A binder at this site must cover exposed hydrocarbon and aromatic side chains that lie among charged and polar ones. Burying the first kind is generally favorable, while burying the second costs hydration that new interactions have to repay. The target is a HAD superfamily hydrolase from Mycoplasmatota, possibly a single domain of it, and the binder is a 116-residue nanobody. All structures and binding effects described here are computer predictions, not laboratory measurements.

Target sequence: MNKNYIFSDVDGTIYGPKFEFTKQTQNFFINKKSEMNFEIIITTGNPFMSRIKNLAEQLQVKYIISSNGALFNDLVNDKEYILSYFNKQNQQNVLDIAKKHNLQVNFWNNKEYFCFNFIENNYFVFNYALLDHSEVKFTNKTHNNILKMELYGHRNDLANAFLELQKNEEFIISFSKDTHIEITTKPISKGYTLEYVCKNIFQENIENVMAVGDSENDISMLSLVGYSYAMANSNKYVKIFAKYHTSAFDQEGVVMAIKDFLYRKSQK

Starting nanobody: QVQLQESGGGLVQAGGSLRLSCVASGRIFEGYTDVWFRQAPGKERKFVAAIVRGVTLYAESVKGRFTISRDNAKNTVHLQMNSLKPEDTAVYYCHSYFPALGEKYWGKGTQVTVSS

Predicted starting complex, target first:
């Protein structure tokens, strides 16, 4: 019997802005995998660093797609796959545009978290990646193996930067909840890496797997998989790309979606 | 499949006005960035105006003269061009970018010619 694979977003899906999930969600992830024959793949825009590492331990998750797909970690076999990264010229392009428009850049490789042009009173953005802000390395230069870059600042400055960044055909650029710009290099998306992992690691057809998410960077995976679920807390146009809808993150929506998926699979 | 079709180009006297329209078919406009570019003969395409997540942006050469707007109900982006100058003569292209899927779309262009 083939294992059921479930690719789940984190922010707005597993938990909300307080980084908390219910005991019911935790119990389901820990105790029902063997009984119901499923595996969870965390699929996040965040780096695989202290916060996401802690979450993976809490939920006993063995597979992590992080940095919008740029990194895949297989904890069962202790293997790490860097699927794309910024070369130094592309990094410098982003840093120059950000400095021109007075934008903060948060960026990271598989081990280190950097901040360029830090904006006073913006410490809370580090919470999405890190449990301890002393881990941030403030910098004015490029670094090796950068997986993803994020730009923060005023809305008009972000819009101007977006137009300039768009000129670089190697960039995949999106807005996250209208609060910042996220950049990875082609061909990276959550969907691209989901497909790579299904084919090369799990030997599974994307028509047989589930994905669940709530935001724009989830659309690439929601539009690909056979069983796609949008959270109730998603905006309207994200929901168009999912075949099914579930309740909000604070109403056990991810658990309800998994149960629905497993039921649908059992009818085949 | 998204398809873009420009209209509203033509010949106009300096100081006159034109309104360009770009009709998009196949997708809802929310989540797209809409941009007008123009290309004069023998030159590269240049940015004119954009709507980026509700923010309107303009090239310096057109600020105060051109206005970009979007009608989501009709899947249409407009470029109102006032106080036209001979240097505004170009083929005007509608461009849409959907970053969530990495999709870029171009219209075929519409000629704007501003005389004397």
């Amino acid at each position: 019997m083939n294992k059921n694979y479930i690719f789940s977003d984190v922010d707005g899906t597993i938990y909300g802005p307080k980084f908390e999930f219910t005991k019911q969600t935790q119990n389901f992830f820990i105790n029902k995998k063997s009984e119901m024959n499923f595996e969870i793949i965390i699929t996040t825009g965040n780096p695989f660093m202290s916060r996401i590492k802690n979450l993976a331990e809490q939920l006993q998750v063995k597979y992590i797609i992080s940095s919008n797909g740029a990194l895949f970690n297989d904890l069962v076999n202790d293997k790490e796959y860097i699927l794309s990264y910024f070369n130094k010229q592309n990094q410098q392009n982003v840093l120059d545009i950000a400095k021109k428009h007075n934008l903060q850049v948060n960026f990271w490789n598989n081990k280190e978290y950097f901040c360029f042009n830090f904006i006073e009173n913006n410490y809370f953005v580090f919470n999405y990646a890190l449990l301890d802000h002393s881990e941030v390395k403030f910098t004015n230069k490029t670094h090796n193996n950068i997986l993803k870059m994020e730009l923060y600042g005023h809305r008009n400055d972000l819009a101007n930067a977006f137009l300039e960044l768009q000129k670089n055909e190697e960039f995949i650029i999106s807005f996250s909840k209208d609060t910042h710009i996220e950049i990875t290099t082609k061909p990276i998306s959550k969907g691209y890496t989901l497909e790579y992992v299904c084919k090369n690691i799990f030997q599974e057809n994307i028509e047989n797997v589930m994905a669940v998410g709530d935001s724009e960077n989830d659309i690439s995976m929601l539009s690909l998989v056979g069983y796609s679920y949008a959270m109730a807390n998603s905006n309207k146009y994200v929901k168009i790309f999912a075949k099914y809808h579930t309740s909000a993150f604070d109403q056990e929506g991810v658990v309800m979606a998994i149960k629905d998926f497993l039921y649908r699979k059992s009818q085949k | 499949q998204v398809q873009l079709q420009e209209s509203g180009g033509g010949l106009v006297q300096a100081g006159g006005s034109l309104r360009l329209s770009c009709v998009a078919s196949g997708r809802i406009f929310e989540g797209y960035t809409d941009v007008w570019f123009r290309q004069a003969p023998g030159k590269e395409r240049k940015f004119v105006a954009a709507i980026v997540r509700g923010v309107t942006l303009y090239a310096e050469s057109v600020k105060g003269r051109f206005t970009i707007s979007r009608d989501n109900a009709k899947n249409t982006v407009h470029l109102q061009m006032n106080s036209l100058k001979p240097e505004d003569t170009a083929v005007y292209y509608c461009h849409s970018y959907f970053p969530a899927l990495g999709e870029k779309y171009w219209g075929k262009g519409t000629q704007v010619t501003v005389s004397s």

Numbering is sequential along each chain rather than by an antibody scheme, and every residue numbered above 116 belongs to the target. Initially, the binder's CDR2 loop and framework F47 lie against the target helix bearing A159, F162 and L163. CDR3 stretches from that helix past the S174 strand to I219 and F241, while CDR1 touches F162, Y237 and I240. Each trial is compared with the reference, the best design so far.

Trial 1 combines V52Y and G54P in CDR2 with Y97E in CDR3, and the predicted effect is strongly negative. No reliable bound arrangement emerges. In the reference, V52 nestles among A159, F162, L163 and F175, G54 grazes R155, and Y97 rests on F162 and Q166. Tyrosine may crowd the valine's space, proline restricts the loop, and glutamate puts charge beside an aromatic ring, so any of the three could be responsible.

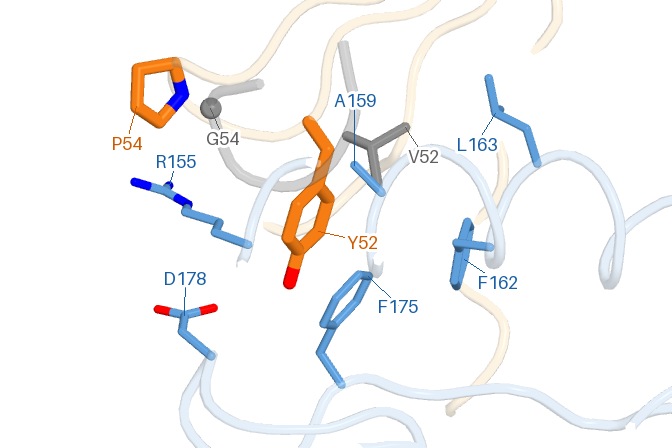
V52Y and G54P on the earlier pose near R155, F162, L163 and F175, with old side chains gray, new ones orange and target residues blue. Here and below, any dashes link polar atoms that lie close in one sampled model; only those that persist from model to model count as bonds in the text.

Trial 2, with R53A, T56L and P99S, comes out ahead in the prediction. A53 gives up arginine's salt bridges to D178 and E216 but retains the backbone hydrogen bond to R155 and the contact with F175. Position 56 has no lasting contact either way. S99 stays against S174, and Y97 gains a hydrogen bond to the I173 backbone, perhaps because removing proline lets CDR3 settle. All three mutations enter the reference.

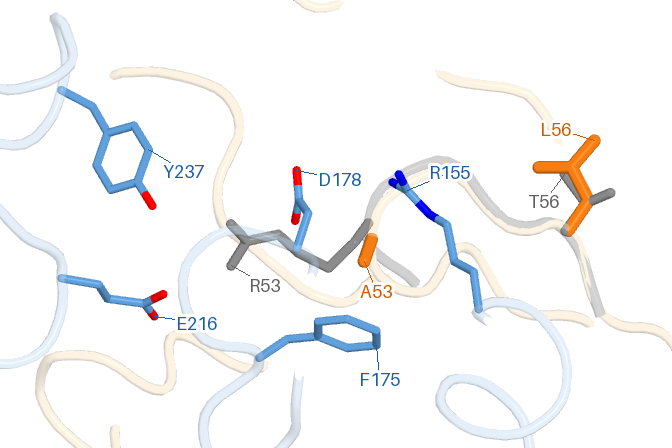
R53A and T56L with target R155, F175, D178 and E216.

In trial 3, F29L and G102N are predicted to boost binding. CDR1 position 29 loses a marginal touch with Y237, while N102 in CDR3 reaches I172, which glycine did not steadily contact. The added packing is a plausible cause, although the mutations are not tested separately. Both are carried forward.

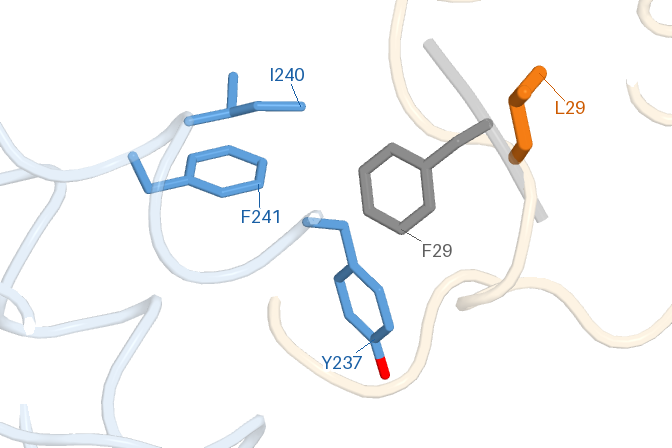
F29L with target Y237, I240 and F241.

For I28P, A53E and S99P in trial 4, the predicted effect is negative. P28 loses a faint contact with Y237, and the restored P99 only brushes I173 and S174. E53 keeps the contacts of alanine, but its charge may be unwelcome near acidic D178. The reference stands.

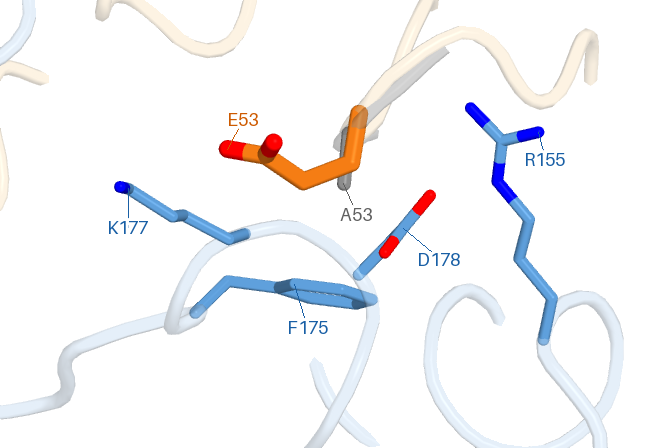
A53E with target R155, F175, K177 and D178.

Trial 5 introduces G31S, A53P, V55D and K104T and falls far behind in the prediction, with no convincing complex. G31 had only skimmed Y237, but the other positions have clearer roles. Proline lacks the amide hydrogen that position 53 may need for its bond to R155, aspartate replaces valine's nonpolar contact with R155, N156 and A159, and threonine cannot reproduce the salt bridge from K104 to E169.

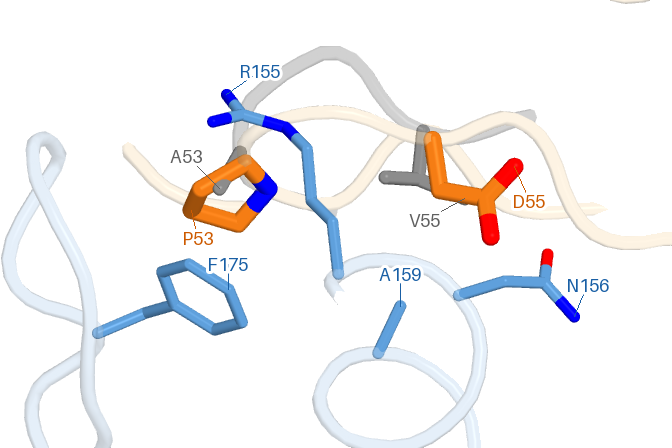
A53P and V55D on the earlier pose, with target R155, N156, A159 and F175.

The trial 6 mutations, I28L, E30H, A50G and Y97S, are predicted to diminish binding. Position 28 exchanges a light touch on Y237 for one on I240, and H30 still meets Y237. G50 loses L163, while S97 hydrogen-bonds to Q166 but abandons F162 and the I173 backbone. S99 takes over that backbone bond and L101 gains F241, yet these additions apparently cannot replace the lost methyl group and aromatic ring.

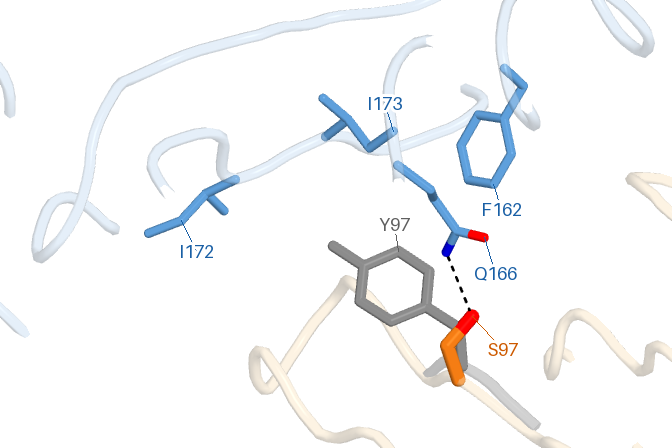
Y97S with target F162, Q166, I172 and I173.

Trial 7 pairs N102D with K104R and comes out behind in the prediction. D102 remains on I172 and adds a salt bridge to K186. However, R104 loses the bridge to E169 and places its positive charge near that same K186. Keeping a residue's charge does not guarantee keeping its partner.

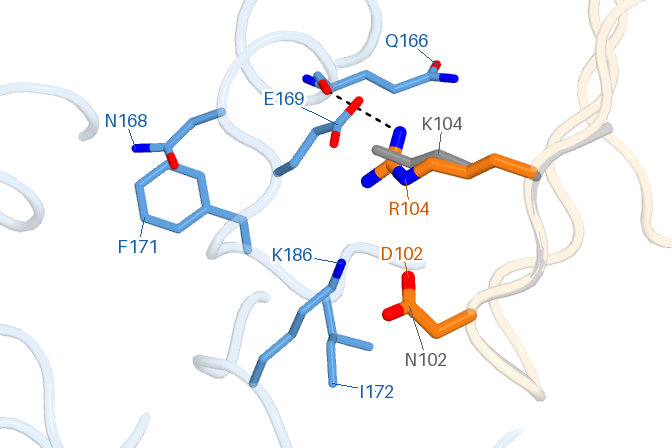
N102D and K104R with target E169, I172 and K186.

With G31Y, A50L and V55L, trial 8 is predicted to diminish binding sharply. Y31 packs against Y237 and hydrogen-bonds to K177 and N235, L50 adds F162, and L55 trades N156 and A159 for F175. Despite further gains by A53 and Y97, V52 loses A159, F162 and L163. The larger side chains probably lever it away from the helix.

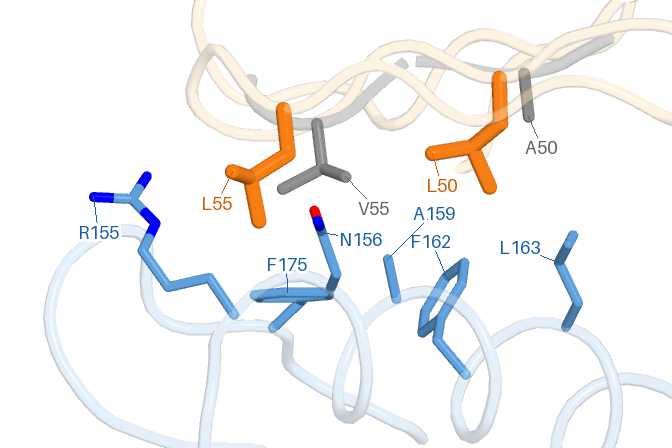
V55L and A50L with target A159, F162, L163 and F175.

Trial 9 makes E30K, G31H and A53S, and predicted binding is essentially unchanged. K30 stays on Y237 and forms a salt bridge with E216, S53 adds a hydrogen bond to D178, and H31 finds no steady partner. The new polar bonds may merely repay the cost of displacing water. The reference is retained.

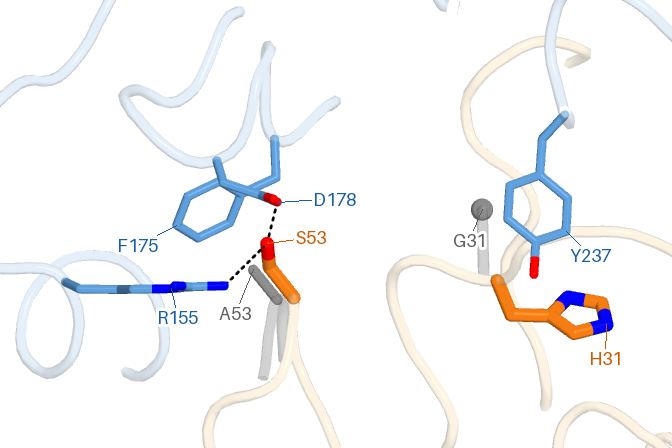
A53S and G31H with target R155, F175, D178 and Y237.

The predicted effect of V52S, G54Q, Y97N and N102M in trial 10 is severely negative, leaving no trustworthy placement of the binder. Serine and asparagine offer less nonpolar surface than V52 and Y97, which both cover F162. That is a likely cost, though the changes beside R155 (position 54) and I172 (position 102) may contribute.

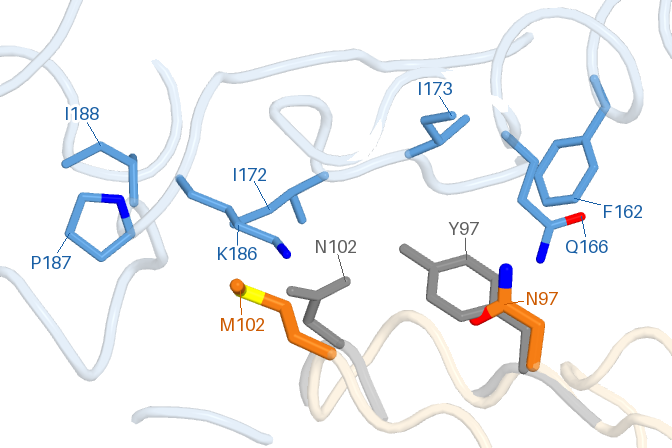
Y97N and N102M on the earlier pose, with target F162, Q166, I172 and I173.

Trial 11 brings V52E, Y97F, F98W and L101H and ends far behind in the prediction, again without a dependable complex. Glutamate would bury charge in the hydrophobic surroundings of V52, and phenylalanine lacks the hydroxyl that likely links Y97 to I173. Tryptophan adds bulk where F98 meets F241, and histidine is more polar than the leucine lying on I219 and S220.

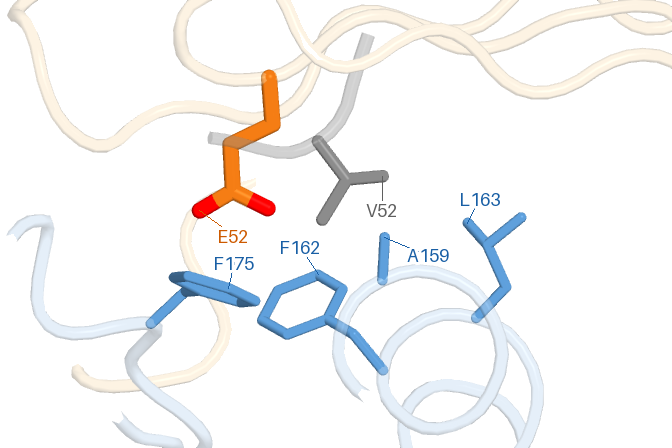
V52E on the earlier pose, with target A159, F162, L163 and F175.

In trial 12, V52P, G54N and S99V are predicted to diminish binding greatly. The binding mode is too uncertain to assign new contacts. Proline could distort CDR2 at its main hydrophobic contact, and valine adds branching beside S174. Every replacement of V52 so far has fared this way, but always alongside other mutations, so its importance remains an inference.

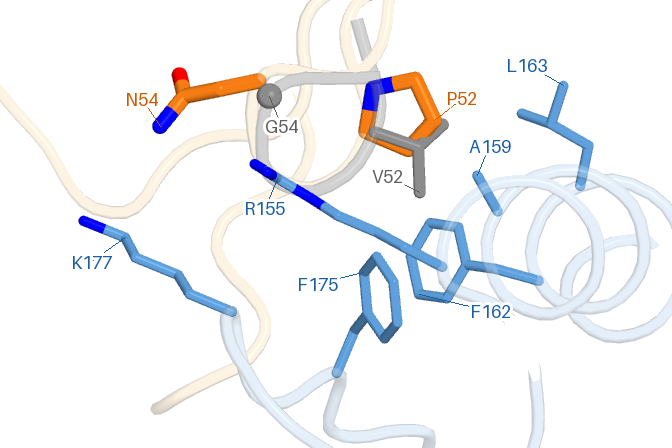
V52P and G54N with target R155, F162, L163 and F175.

Trial 13 tests L57A, S99P and K104R, with a negative predicted effect. L57 in CDR2 covers A159, N160 and L163, whereas alanine only grazes the last two. P99 packs against I173 and S174. R104 touches E169 and hydrogen-bonds to the F171 backbone, but again forms no salt bridge. Reduced helix coverage and the missing ion pair could both matter.

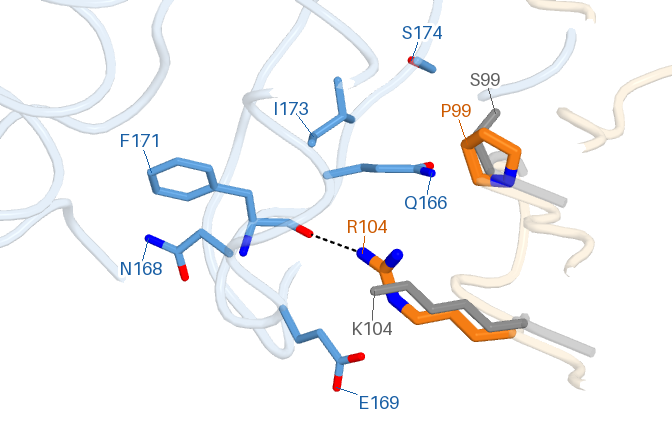
S99P and K104R with target E169, F171, I173 and S174.

Trial 14 combines G31H, Y32M and D34N in CDR1 with F98E in CDR3, and the predicted effect is positive. H31, unpartnered in trial 9, now hydrogen-bonds to E216 and lies against Y237. E98 gives up phenylalanine's contact with F241 to pack against and hydrogen-bond to Y237. A100 also gains Y237 as E30 leaves it, and L101 shifts from S220 to F241 while keeping I219. Positions 32 and 34 make no persistent contact before or after. The rearrangement seems to suit both the ring and the hydroxyl of Y237, and all four mutations join the reference.

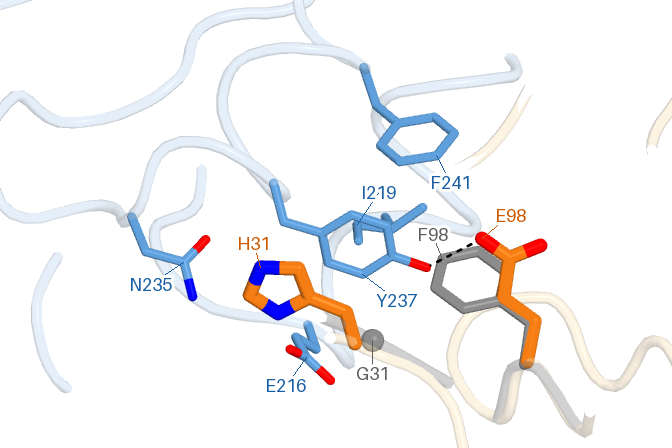
F98E and G31H with target E216, Y237 and F241.

T33V, L57Y and S99I put trial 15 far behind in the prediction. V33 keeps F162, Y57 adds hydrogen bonds to N160, I99 extends from S174 to F162 and F175, and I28 gains Y237 and I240. Meanwhile, F47 and A50 both lose L163, and Y97 loses its bond to I173. As in trial 8, added bulk appears to displace existing contacts.

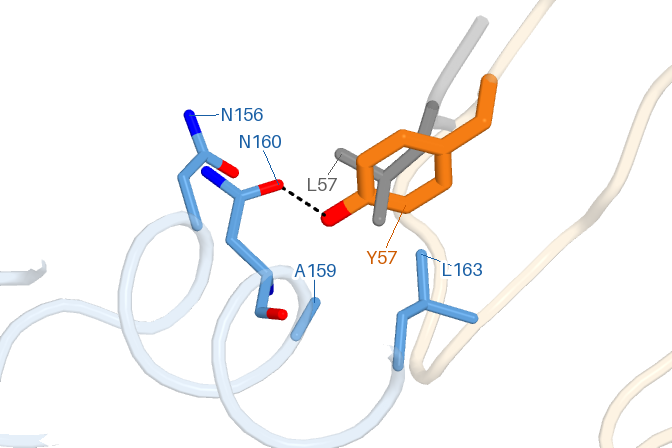
L57Y with target N156, A159, N160 and L163.

Trial 16, with N102W and K104H, is predicted to diminish binding. W102 spreads from I172 onto P187, but H104 merely brushes Q166, and A100 loses Y237. Histidine is shorter than lysine and mostly uncharged, which probably explains the loss of the E169 salt bridge.

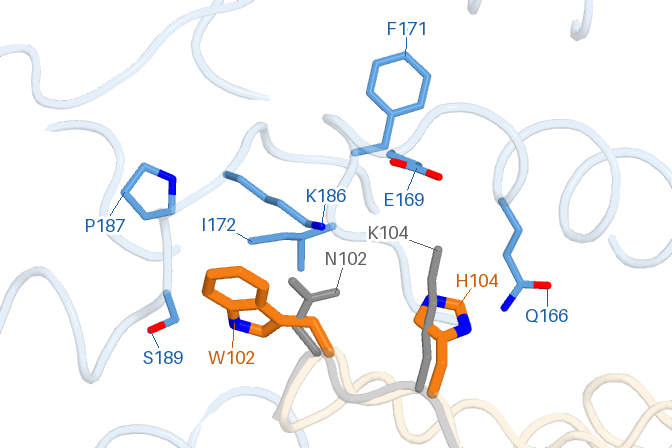
N102W and K104H with target Q166, E169, I172 and P187.

For A50W, E98W, A100W and K104R in trial 17, the predicted effect is strongly negative, and no credible bound structure results. Large indole rings replace a methyl group against L163, the glutamate bonded to Y237, and another methyl among E216, I219 and Y237. Crowding is the likely problem, with the E169 salt bridge also at risk.

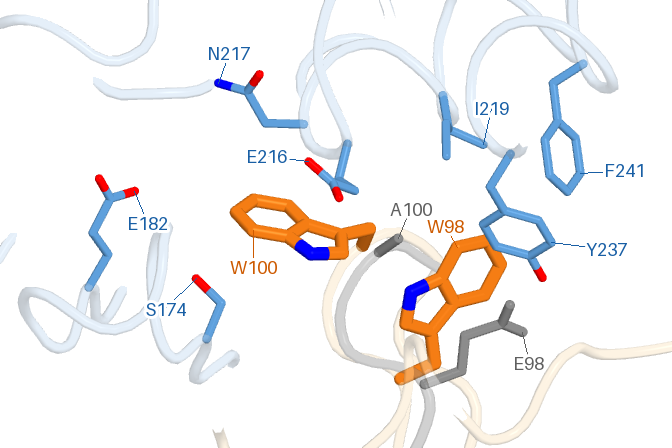
A100W and E98W with target E216, I219, Y237 and F241.

The best design overall is that of trial 14, which carries F29L, G31H, Y32M, D34N, R53A, T56L, F98E, P99S and G102N. It has a confidently modelled interface and comes out far ahead of the starting nanobody in the prediction.

Final nanobody: QVQLQESGGGLVQAGGSLRLSCVASGRILEHMTNVWFRQAPGKERKFVAAIVAGVLLYAESVKGRFTISRDNAKNTVHLQMNSLKPEDTAVYYCHSYESALNEKYWGKGTQVTVSS

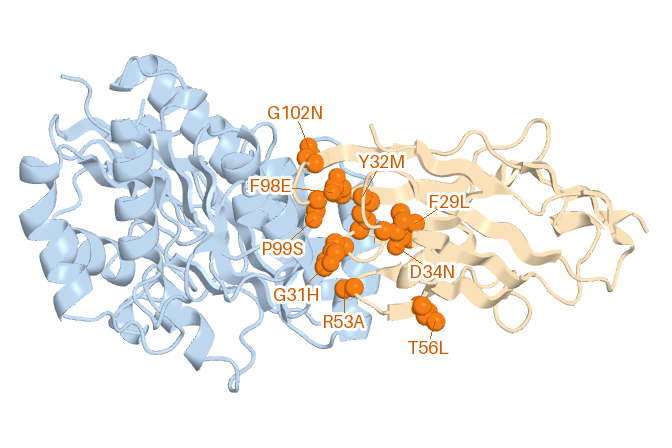
The whole final complex, with the target pale blue, the binder pale orange and side chains that differ from the start as orange spheres.

The predictions favor a close, mostly nonpolar fit over the target's A159, F162, L163 and F175. On the binder, this means compact A50 and V52, flanked by T33, F47, V55 and L57, with tyrosine at 97 to cover F162 and bond to the I173 backbone. A small residue at 53 preserves the backbone bond to R155, and serine suits position 99 beside S174. Around the edge, the favored set is N102 on I172, lysine at 104 for E169, H31 and E98 as polar partners for E216 and Y237, and A100 and L101 against I219, with the leucine also covering F241.

Because the mutations come in groups, these preferences are inferred rather than isolated. The predictions argue against replacing V52, Y97 or K104, putting proline in CDR2, or adding bulk at 50, 55, 57, 99 or 100. Above all, they disfavor new hydrogen bonds and salt bridges that come at the expense of packing against the F162 and L163 helix.